Reworking an Antibody Fv Against a Bacterial Sigma-70 Region 4 Domain

The target is the RNA polymerase sigma factor 70 region 4 type 2 domain-containing protein from Enterobacterales. Every structure and every binding outcome below was computed, and no laboratory affinity measurement stands behind any of them.

Target sequence: MLNLDIFWKLRLMFPELTESQFQVLMFYAFGSDNESIADILGCSVVAIKKTLQRIKQDLCIDKLETARIIYHSRIQTAMMAPDDFPKKYYEAMNKK

The starting antibody Fv, with heavy chain (HC) and light chain (LC) each numbered sequentially from its own first residue: VH: EVQLVESGGGLVQPGGSLRLSCATSGFDNDDVPTSWVRQPPGKALEWLGFIRNFLFRTTTEYSASVKGRFSISRDNSQSILYLQMNTLRAEDSATYYCARADEKNGEPGYWGQGTSVTVSS VL: DIVMTQSPSSLAVSAGEKVTMSCKSSQSLYSKTLGMDLLAWYQQKPGQSPKLLIYWADNRASGVPDRFTGSGSGTDFTLTINGVQAEDLAVYYCKQGLSRQTFGGGTKLELK

The predicted pose of the binder on its target:
Amino acid sequence: MLNLDIFWKLRLMFPELTESQFQVLMFYAFGSDNESIADILGCSVVAIKKTLQRIKQDLCIDKLETARIIYHSRIQTAMMAPDDFPKKYYEAMNKK
Amino acid sequence: EVQLVESGGGLVQPGGSLRLSCATSGFDNDDVPTSWVRQPPGKALEWLGFIRNFLFRTTTEYSASVKGRFSISRDNSQSILYLQMNTLRAEDSATYYCARADEKNGEPGYWGQGTSVTVSS
Amino acid sequence: DIVMTQSPSSLAVSAGEKVTMSCKSSQSLYSKTLGMDLLAWYQQKPGQSPKLLIYWADNRASGVPDRFTGSGSGTDFTLTINGVQAEDLAVYYCKQGLSRQTFGGGTKLELK
Repeated sequence: MLNLDIFWKLRLMFPELTESQFQVLMFYAFGSDNESIADILGCSVVAIKKTLQRIKQDLCIDKLETARIIYHSRIQTAMMAPDDFPKKYYEAMNKK
Repeated sequence: EVQLVESGGGLVQPGGSLRLSCATSGFDNDDVPTSWVRQPPGKALEWLGFIRNFLFRTTTEYSASVKGRFSISRDNSQSILYLQMNTLRAEDSATYYCARADEKNGEPGYWGQGTSVTVSS
Repeated sequence: DIVMTQSPSSLAVSAGEKVTMSCKSSQSLYSKTLGMDLLAWYQQKPGQSPKLLIYWADNRASGVPDRFTGSGSGTDFTLTINGVQAEDLAVYYCKQGLSRQTFGGGTKLELK
């Protein structure tokens, strides 16, 4: 079972996204196809496709593959940083 | 427009049971952690418990004061949340709120107007 | 359970004054995993449902005016209102989210 506190630590690295969008991005970045993501999250494939389009808009990118790069880069940064870095990142990004 | 509406409150005898409903509408995502919170007349807010989203297997957690007597469940449509209250006591008399997590911060950020429960002989 | 103690239980101030109210927890609310204190402040105006003001001790929720400031860490937390306005008449609750959430007893704000 996914640990809630660890999930939220990583989620803080994506202030552009809602929690629901981050869930979709998380599974997408690890290579799950849309049918698998829909099954894991208990929703329709149409909802997953719409969410992926919204993620592109909110991250200001043209290709979903770029979202995977951003995901892994930010997660690696969070794993190597002090414990309070994701909170500080979230706060700094929300000031814009 | 987003709404949460609690219903099912009323007068009930001690030892009785009551089921409250929380209907949500206008949200893009129905699968969000949702809490029940009560407030006795003129008293402080009291968190009762919550139900988690599907990613966390829709698990529940309860306050010590109601654990074993109250249970939270979700309709298959995921637009209605229930609070089943059993073995009711006079001290359970309160206004009952449902409160939905804000997706940005995880705190209860969307609240209904509440439904009143009175436990009295 | 974590006990949340608020003080004062009530206070009265004139419009435009600075107001400070205290929330103390029976144990630290700092989450090492998250790097933050899991303390929130709620406002409840007469006859209304609660409204989230502050999360993670010092972050304002969306739409909350700048006059509301949360501060503190560990076991000692403060809500400050810089320049109280008439619409701030309410009861203010702190809540911990670390273990089986608990609210404080509330601080009632009145205008003179």

This starting Fv was the first reference. Binding affinity following the swaps HC Phe54Ala, LC Leu34Tyr and LC Asp58Val was predicted to turn out far lower, so the reference stayed. HC Phe54, in CDR-H2, had covered the target's Ile40, Leu41 and Gly42. LC Leu34, in CDR-L1, had rested against Asp5, Trp8 and Lys9, while LC Asp58, in CDR-L2, had sat uncomfortably near Glu91, a like charge. The variant could not be placed reliably on the target, so its new contacts are unknown. One plausible reason is that alanine is too small to replace the phenylalanine's hydrophobic cover, though the three swaps were not separated.

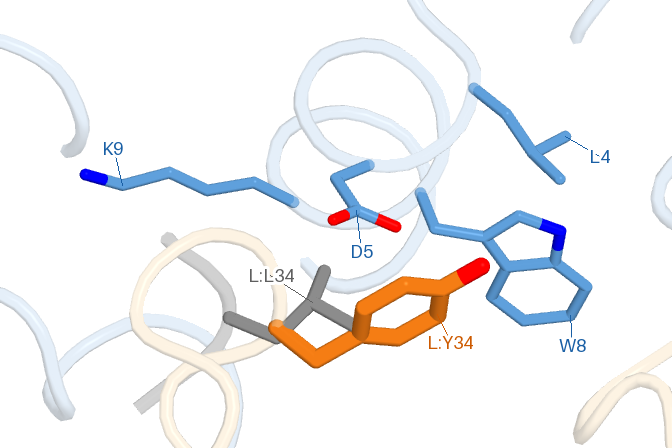
LC Leu34Tyr laid onto the earlier design's pose, with the old side chain in gray, the new one in orange and the target's Leu4, Asp5, Trp8 and Lys9 in blue. Dashes in these pictures mark polar contacts in a single prediction; the text goes by what most predictions agree on, which may be fewer bonds.

Applied to the same reference, HC Asn53Gly, LC Leu34Val and LC Met36Phe were predicted to disfavor binding strongly, and none was kept. HC Asn53, in CDR-H2, had hydrogen-bonded to the target's Glu19. LC Leu34 had its contacts with Asp5, Trp8 and Lys9, and LC Met36, also in CDR-L1, lay against Lys87. Again no trustworthy placement emerged. Glycine has no side chain with which to keep the asparagine's hydrogen bond, which may have contributed to the loss.

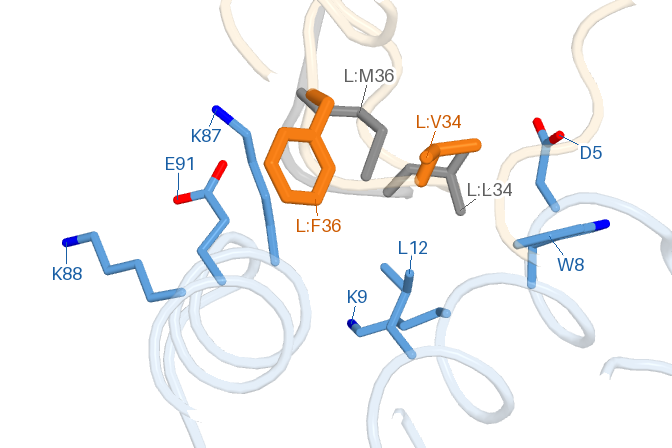
LC Leu34Val and LC Met36Phe laid onto the earlier design's pose, near the target's Asp5, Trp8, Lys9, Leu12, Lys87, Lys88 and Glu91.

For binding to the target, the combination of HC Phe54Leu, HC Phe56Leu, HC Glu103Lys and LC Thr33Trp was predicted to be severely detrimental, leaving the reference in place. HC Phe56, in CDR-H2, had packed against Leu2, Leu4 and Phe7, beside HC Phe54 on its own patch. In CDR-H3, HC Glu103 had used its backbone to hydrogen-bond to Arg11 and its side chain to hydrogen-bond to Ser20 and to the backbone of Glu19 and Ser20. LC Thr33 had touched Asp5 and Ile6. The model gave no dependable view of what replaced these contacts. Losing two aromatic rings from a hydrophobic surface is a likely cost, but four swaps were made at once.

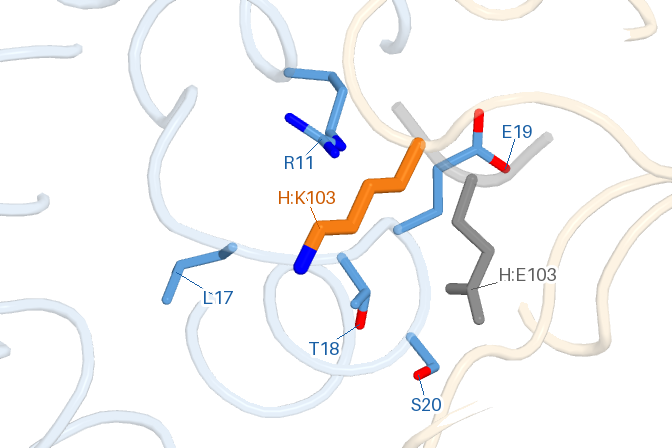
HC Glu103Lys near the target's Arg11, Leu17, Thr18, Glu19 and Ser20.

The LC swaps Lys32Leu and Gly35Asp were likely, by prediction, to be highly detrimental to binding relative to the reference, which did not change. Both lie in CDR-L1. LC Lys32 had formed a salt bridge with the target's Asp83, and LC Gly35 had only light contact with Asp83, Asp84 and Lys87. The variant's pose was too uncertain to read. Together the swaps removed a positive charge and added a negative one near two aspartates, so electrostatic repulsion is a reasonable inference.

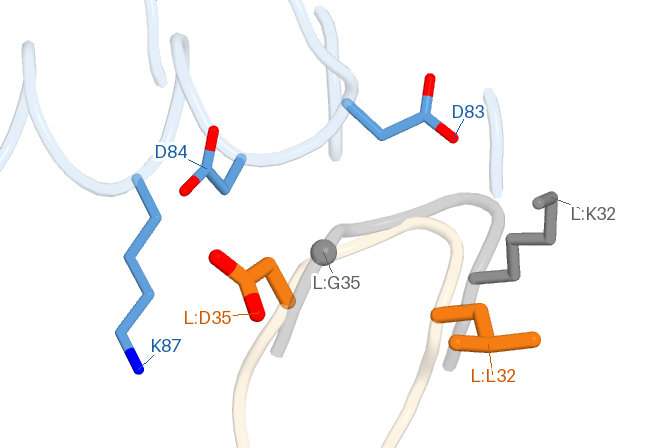
LC Gly35Asp and LC Lys32Leu near the target's Asp83, Asp84 and Lys87.

The affinity of the HC Phe56Leu, LC Ser31Arg variant for the target was estimated to be lower than that of the reference, and neither swap was adopted. This time the pose could be read. HC Leu56 left the Leu2, Leu4 and Phe7 surface for Ile40 and Leu41, while HC Phe54 moved the other way, onto Leu4 and Phe7. LC Arg31, in CDR-L1, made no more than slight contact with Asp5, as the serine had. HC Arg52 gained a salt bridge with Glu19, yet the prediction still fell. Leucine's smaller, non-aromatic side chain may have filled the hydrophobic surface less well.

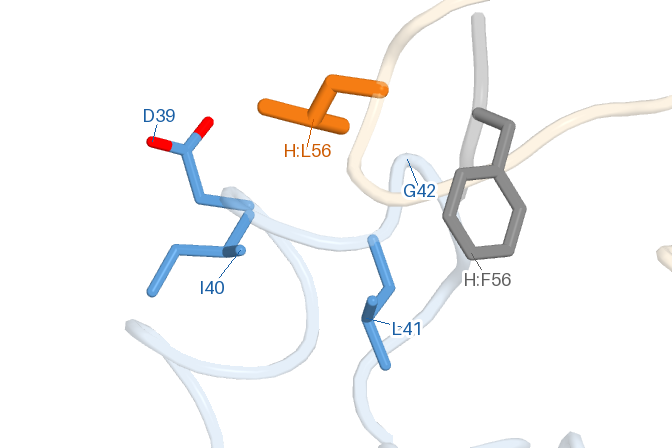
HC Phe56Leu, with the old binder laid onto the new pose, near the target's Asp39, Ile40, Leu41 and Gly42.

The swaps HC Asp31Ser, HC Pro33Tyr, HC Phe54Trp and HC Glu103Asp were predicted to make binding stronger, and all four were carried into a new reference. The antibody shifted on the target. In CDR-H1, HC Ser31 now hydrogen-bonded to Glu19, where the aspartate had only grazed Leu41, and HC Tyr33 packed against Leu4, where the proline had made no steady contact. HC Trp54 kept Ile40 but not Leu41 or Gly42. HC Asp103 retained its backbone hydrogen bond to Arg11 but lost the glutamate's side-chain hydrogen bonds and sat near the like-charged Glu19. The salt bridge from LC Lys32 to Asp83 also disappeared. An uncharged serine plausibly suits the neighborhood of Glu19 better than an aspartate, but the gain belongs to the set.

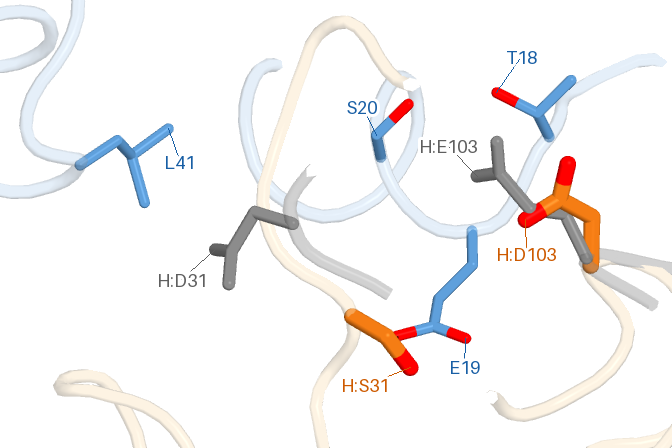
HC Glu103Asp and HC Asp31Ser near the target's Thr18, Glu19, Ser20 and Leu41.

Binding affinity following HC Asp30Asn, HC Ser31Tyr, HC Phe56Pro and LC Ser31Ile was predicted to turn out lower, so the reference was retained. HC Asp30 had made a backbone hydrogen bond to Gln23, which the asparagine did not keep. HC Tyr31 exchanged the serine's hydrogen bond to Glu19 for packing on Leu41. HC Pro56 made only a glancing contact with Ile40, whereas the phenylalanine had covered Leu2, Asn3, Leu4 and Phe7. LC Ile31 stayed at the edge of Asp5. Proline has no aromatic ring to restore that cover, a probable part of the loss.

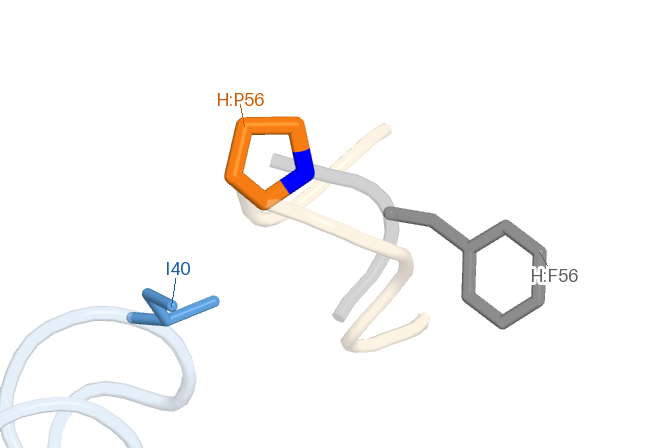
HC Phe56Pro, with the old binder laid onto the new pose, near the target's Ile40.

Applied to the reference, HC Phe50Asp and HC Asn105Leu were predicted to disfavor binding, and both were dropped. HC Phe50, in CDR-H2, had lightly touched Leu4, and HC Asn105, in CDR-H3, had lightly touched Trp8; neither replacement made a steady contact. HC Trp54 gained Leu4 and Trp8, but HC Val32 lost Leu4 and Phe7, and the backbone hydrogen bond from HC Asp30 to Gln23 was broken. A charged aspartate is a poor match for a hydrophobic neighbor such as Leu4, which may account for some of the decline.

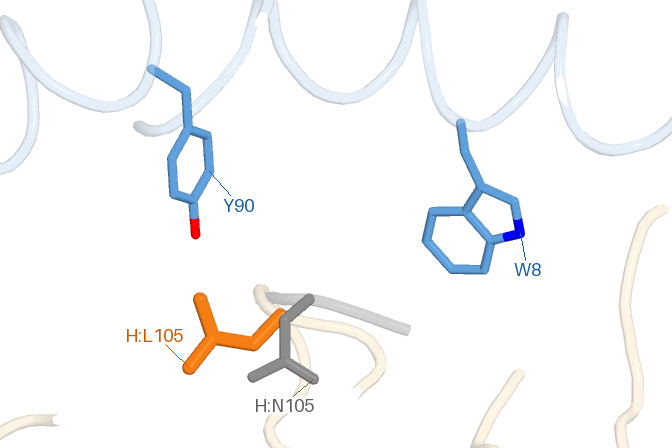
HC Asn105Leu near the target's Trp8 and Tyr90.

For binding to the target, HC Asp30Asn with HC Trp54Arg was predicted to be detrimental, and the reference stood. The new side chains did find partners: HC Asn30 hydrogen-bonded to the backbone of Gly42, and HC Arg54 to the backbone of Asp39 and Ile40. Against this, HC Asn29 lost its contact with Ser20, and HC Val32 lost Leu4 and Phe7. These mixed changes do not clearly explain the result, nor do they show which swap was responsible.

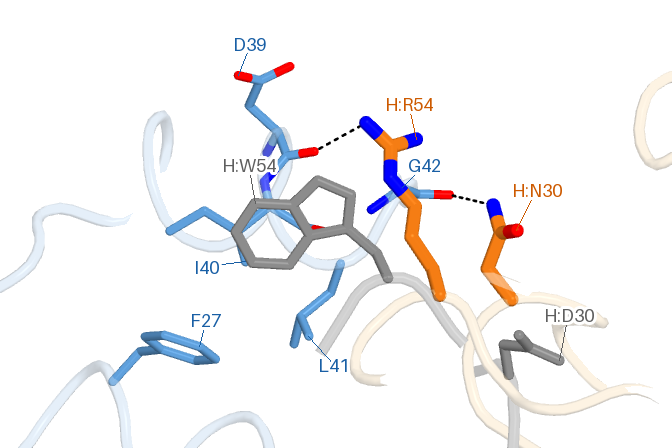
HC Trp54Arg and HC Asp30Asn near the target's Phe27, Asp39, Ile40, Leu41 and Gly42.

The swaps HC Arg57Asn, HC Lys104Phe and HC Gly106Arg were likely, by prediction, to be beneficial for binding the target relative to the reference, and together they formed the next one. HC Arg57, in CDR-H2, had packed on Met1, a contact the asparagine gave up. In CDR-H3, HC Lys104 had sat near the like-charged Arg11; HC Phe104 instead packed across Arg11, Leu12, Pro15 and Tyr90, with a backbone hydrogen bond to Trp8. HC Arg106 packed on Trp8 and formed a salt bridge with Glu19, where glycine had barely made contact. Relief of the charge clash and the new ionic pair probably both helped, although neither was tested alone.

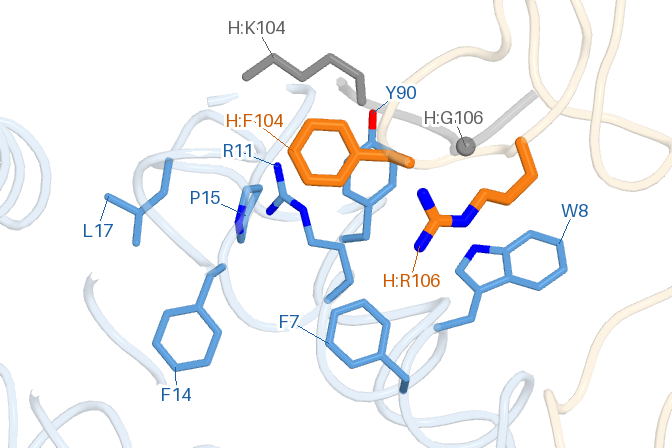
HC Lys104Phe and HC Gly106Arg near the target's Phe7, Trp8, Arg11, Phe14, Pro15, Leu17 and Tyr90.

The affinity of the variant carrying HC Arg52Leu, HC Phe56Tyr, LC Leu34Asp and LC Gly35Arg was estimated to be far lower than that of the reference, which was left unaltered. HC Arg52 had packed on Leu4, HC Phe56 on Leu2, Leu4 and Phe7, and LC Leu34 on Asp5 and Trp8, while LC Gly35 had lain loosely by Asp83, Asp84 and Lys87. No reliable pose showed what followed. LC Asp34 would bring a negative charge close to Asp5, one likely source of trouble among four.

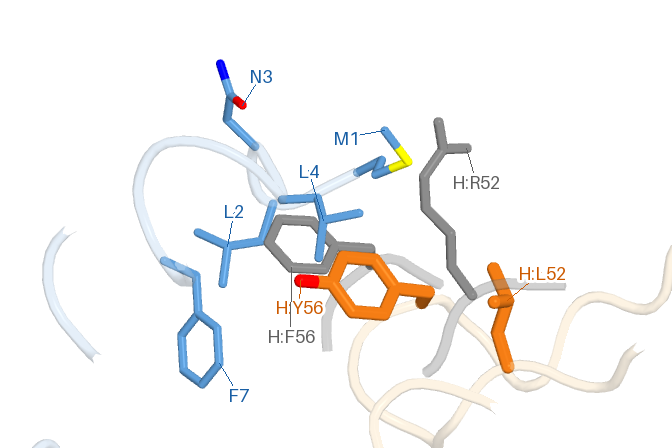
HC Phe56Tyr and HC Arg52Leu near the target's Met1, Leu2, Asn3, Leu4 and Phe7.

The swaps HC Leu55Met, HC Phe104Thr and HC Arg106Leu were predicted to make binding much weaker, and the reference held. HC Leu55, in CDR-H2, had packed on Leu2, Phe7 and Met26. HC Phe104 had spanned Arg11, Leu12, Pro15 and Tyr90, and HC Arg106 had paired with Glu19. The variant's placement was again unclear. Threonine is smaller and not aromatic, and leucine cannot form a salt bridge, so both CDR-H3 changes probably cost something.

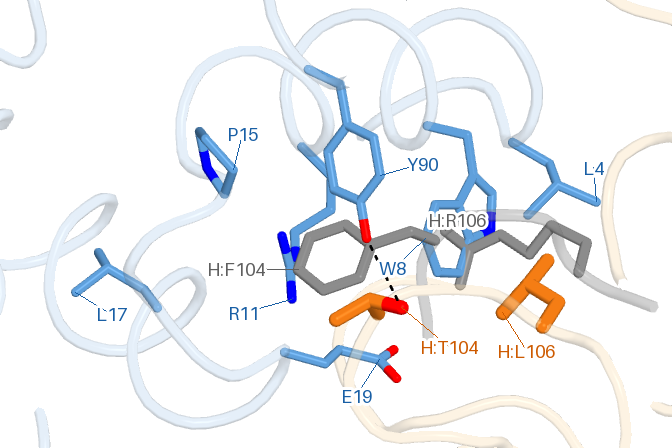
HC Phe104Thr and HC Arg106Leu near the target's Leu4, Trp8, Arg11, Pro15, Leu17, Glu19 and Tyr90.

Binding affinity following HC Trp54Arg and LC Ser31Arg was predicted to turn out higher, and the pair became part of the reference. HC Trp54 had hydrogen-bonded to Gln23 and packed on Phe27, Ile40 and Leu41. HC Arg54 hydrogen-bonded to the backbone of Ile40 and packed on Leu41 and Gly42, while HC Leu55 took up contacts with Gln23 and Phe27. LC Arg31 formed a salt bridge with Asp5, where the serine had made no steady contact, and LC Thr33 added a hydrogen bond to the same aspartate. The new attraction between opposite charges is a likely contributor. Each swap had earlier appeared in a losing combination, so its value may depend on its surroundings.

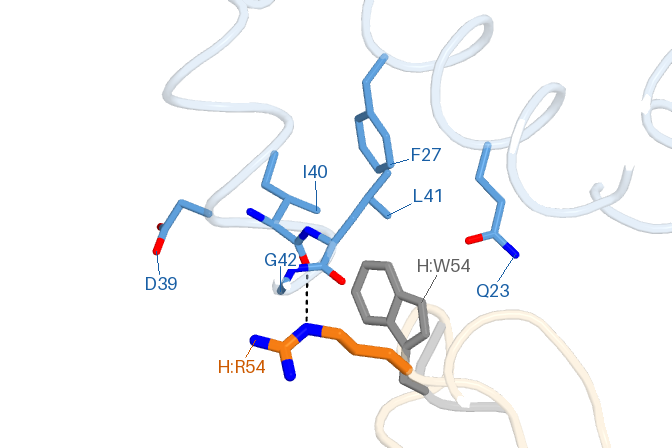
HC Trp54Arg near the target's Gln23, Phe27, Asp39, Ile40, Leu41 and Gly42.

Applied to this reference, HC Arg52Leu, HC Phe104Arg and LC Arg31Leu were predicted to disfavor binding, and none was taken up. HC Leu52 touched Leu4 as lightly as the arginine had. HC Arg104 gained side-chain hydrogen bonds to the backbone of Pro15 and Leu17 but gave up the phenylalanine's broad packing and lay near Arg11. LC Leu31 packed on Asp5 without the salt bridge. Placing one arginine beside another, in place of an aromatic ring, plausibly weakened the CDR-H3 contact.

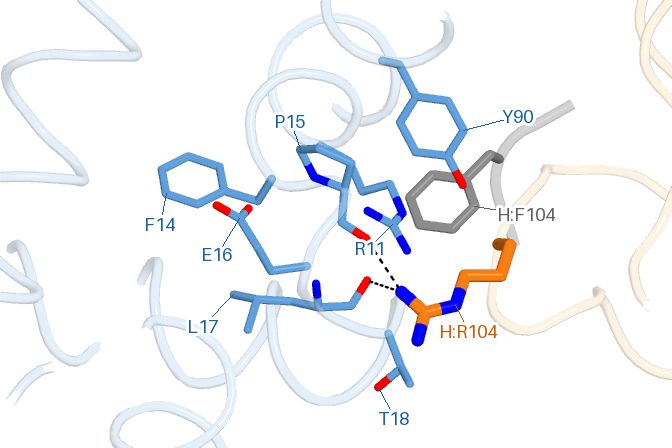
HC Phe104Arg near the target's Arg11, Phe14, Pro15, Glu16, Leu17, Thr18 and Tyr90.

For binding to the target, HC Arg54Trp, HC Asp103Asn, LC Arg31Asn and LC Asn59Lys were predicted to be severely detrimental as a group, and the reference was kept. HC Trp54 returned to Gln23 and Leu41, HC Asn103 packed on Glu19 without the like charge, and LC Lys59, in CDR-L2, gained a salt bridge with Glu91. LC Asn31, however, had only a hydrogen bond to Asp5 in place of a salt bridge. HC Arg106 lost its ionic pair with Glu19, and HC Leu55 lost Gln23 and Phe27. The broken charge pairs may have mattered, but the contacts do not fully explain so large a drop.

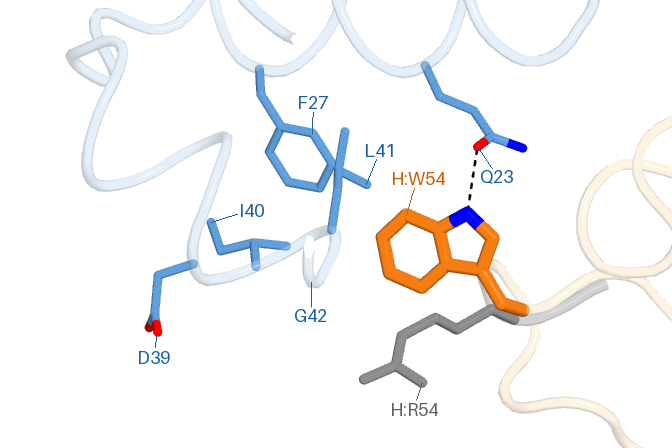
HC Arg54Trp near the target's Gln23, Phe27, Asp39, Ile40, Leu41 and Gly42.

The best design overall was therefore the one completed by HC Trp54Arg and LC Ser31Arg, predicted to bind far better than the starting Fv: VH: EVQLVESGGGLVQPGGSLRLSCATSGFDNDSVYTSWVRQPPGKALEWLGFIRNRLFNTTTEYSASVKGRFSISRDNSQSILYLQMNTLRAEDSATYYCARADDFNREPGYWGQGTSVTVSS VL: DIVMTQSPSSLAVSAGEKVTMSCKSSQSLYRKTLGMDLLAWYQQKPGQSPKLLIYWADNRASGVPDRFTGSGSGTDFTLTINGVQAEDLAVYYCKQGLSRQTFGGGTKLELK

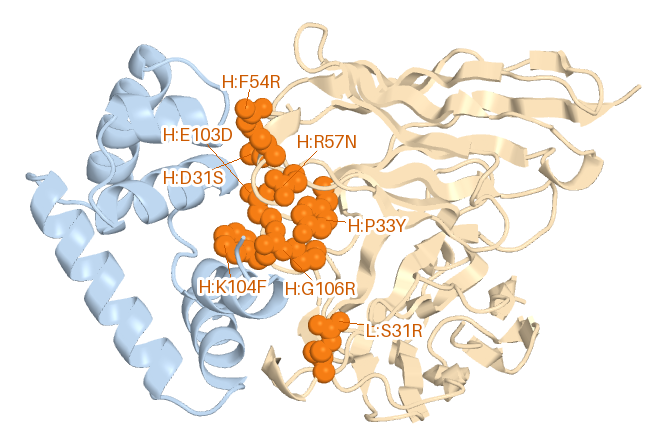
The whole final complex, with the target in pale blue, the binder in pale orange and the side chains that differ from the start as orange spheres.

Taken together, the predictions favor a binder that covers this target's hydrophobic surface and answers its acidic residues with positive charge. At HC 56 they favor phenylalanine over Leu2, Leu4 and Phe7; leucine, proline and tyrosine all appeared in losing combinations. HC Leu55 and LC Leu34 also look worth keeping, since every combination that replaced either one fell far behind. At HC 104 a large aromatic side chain suits Arg11, Leu12, Pro15 and Tyr90 better than threonine or a second arginine. Arginine is favored at HC 106, facing Glu19, and at LC 31, facing Asp5. HC 54 is more tolerant: phenylalanine, tryptophan and arginine each served in a reference, so its best residue seems to depend on context. The predictions advise against adding negative charge near Asp5, Asp83 or Asp84, positive charge beside Arg11, or small side chains where aromatic cover is needed. Because no swap was tested alone, these remain guides to what to try, not proven rules.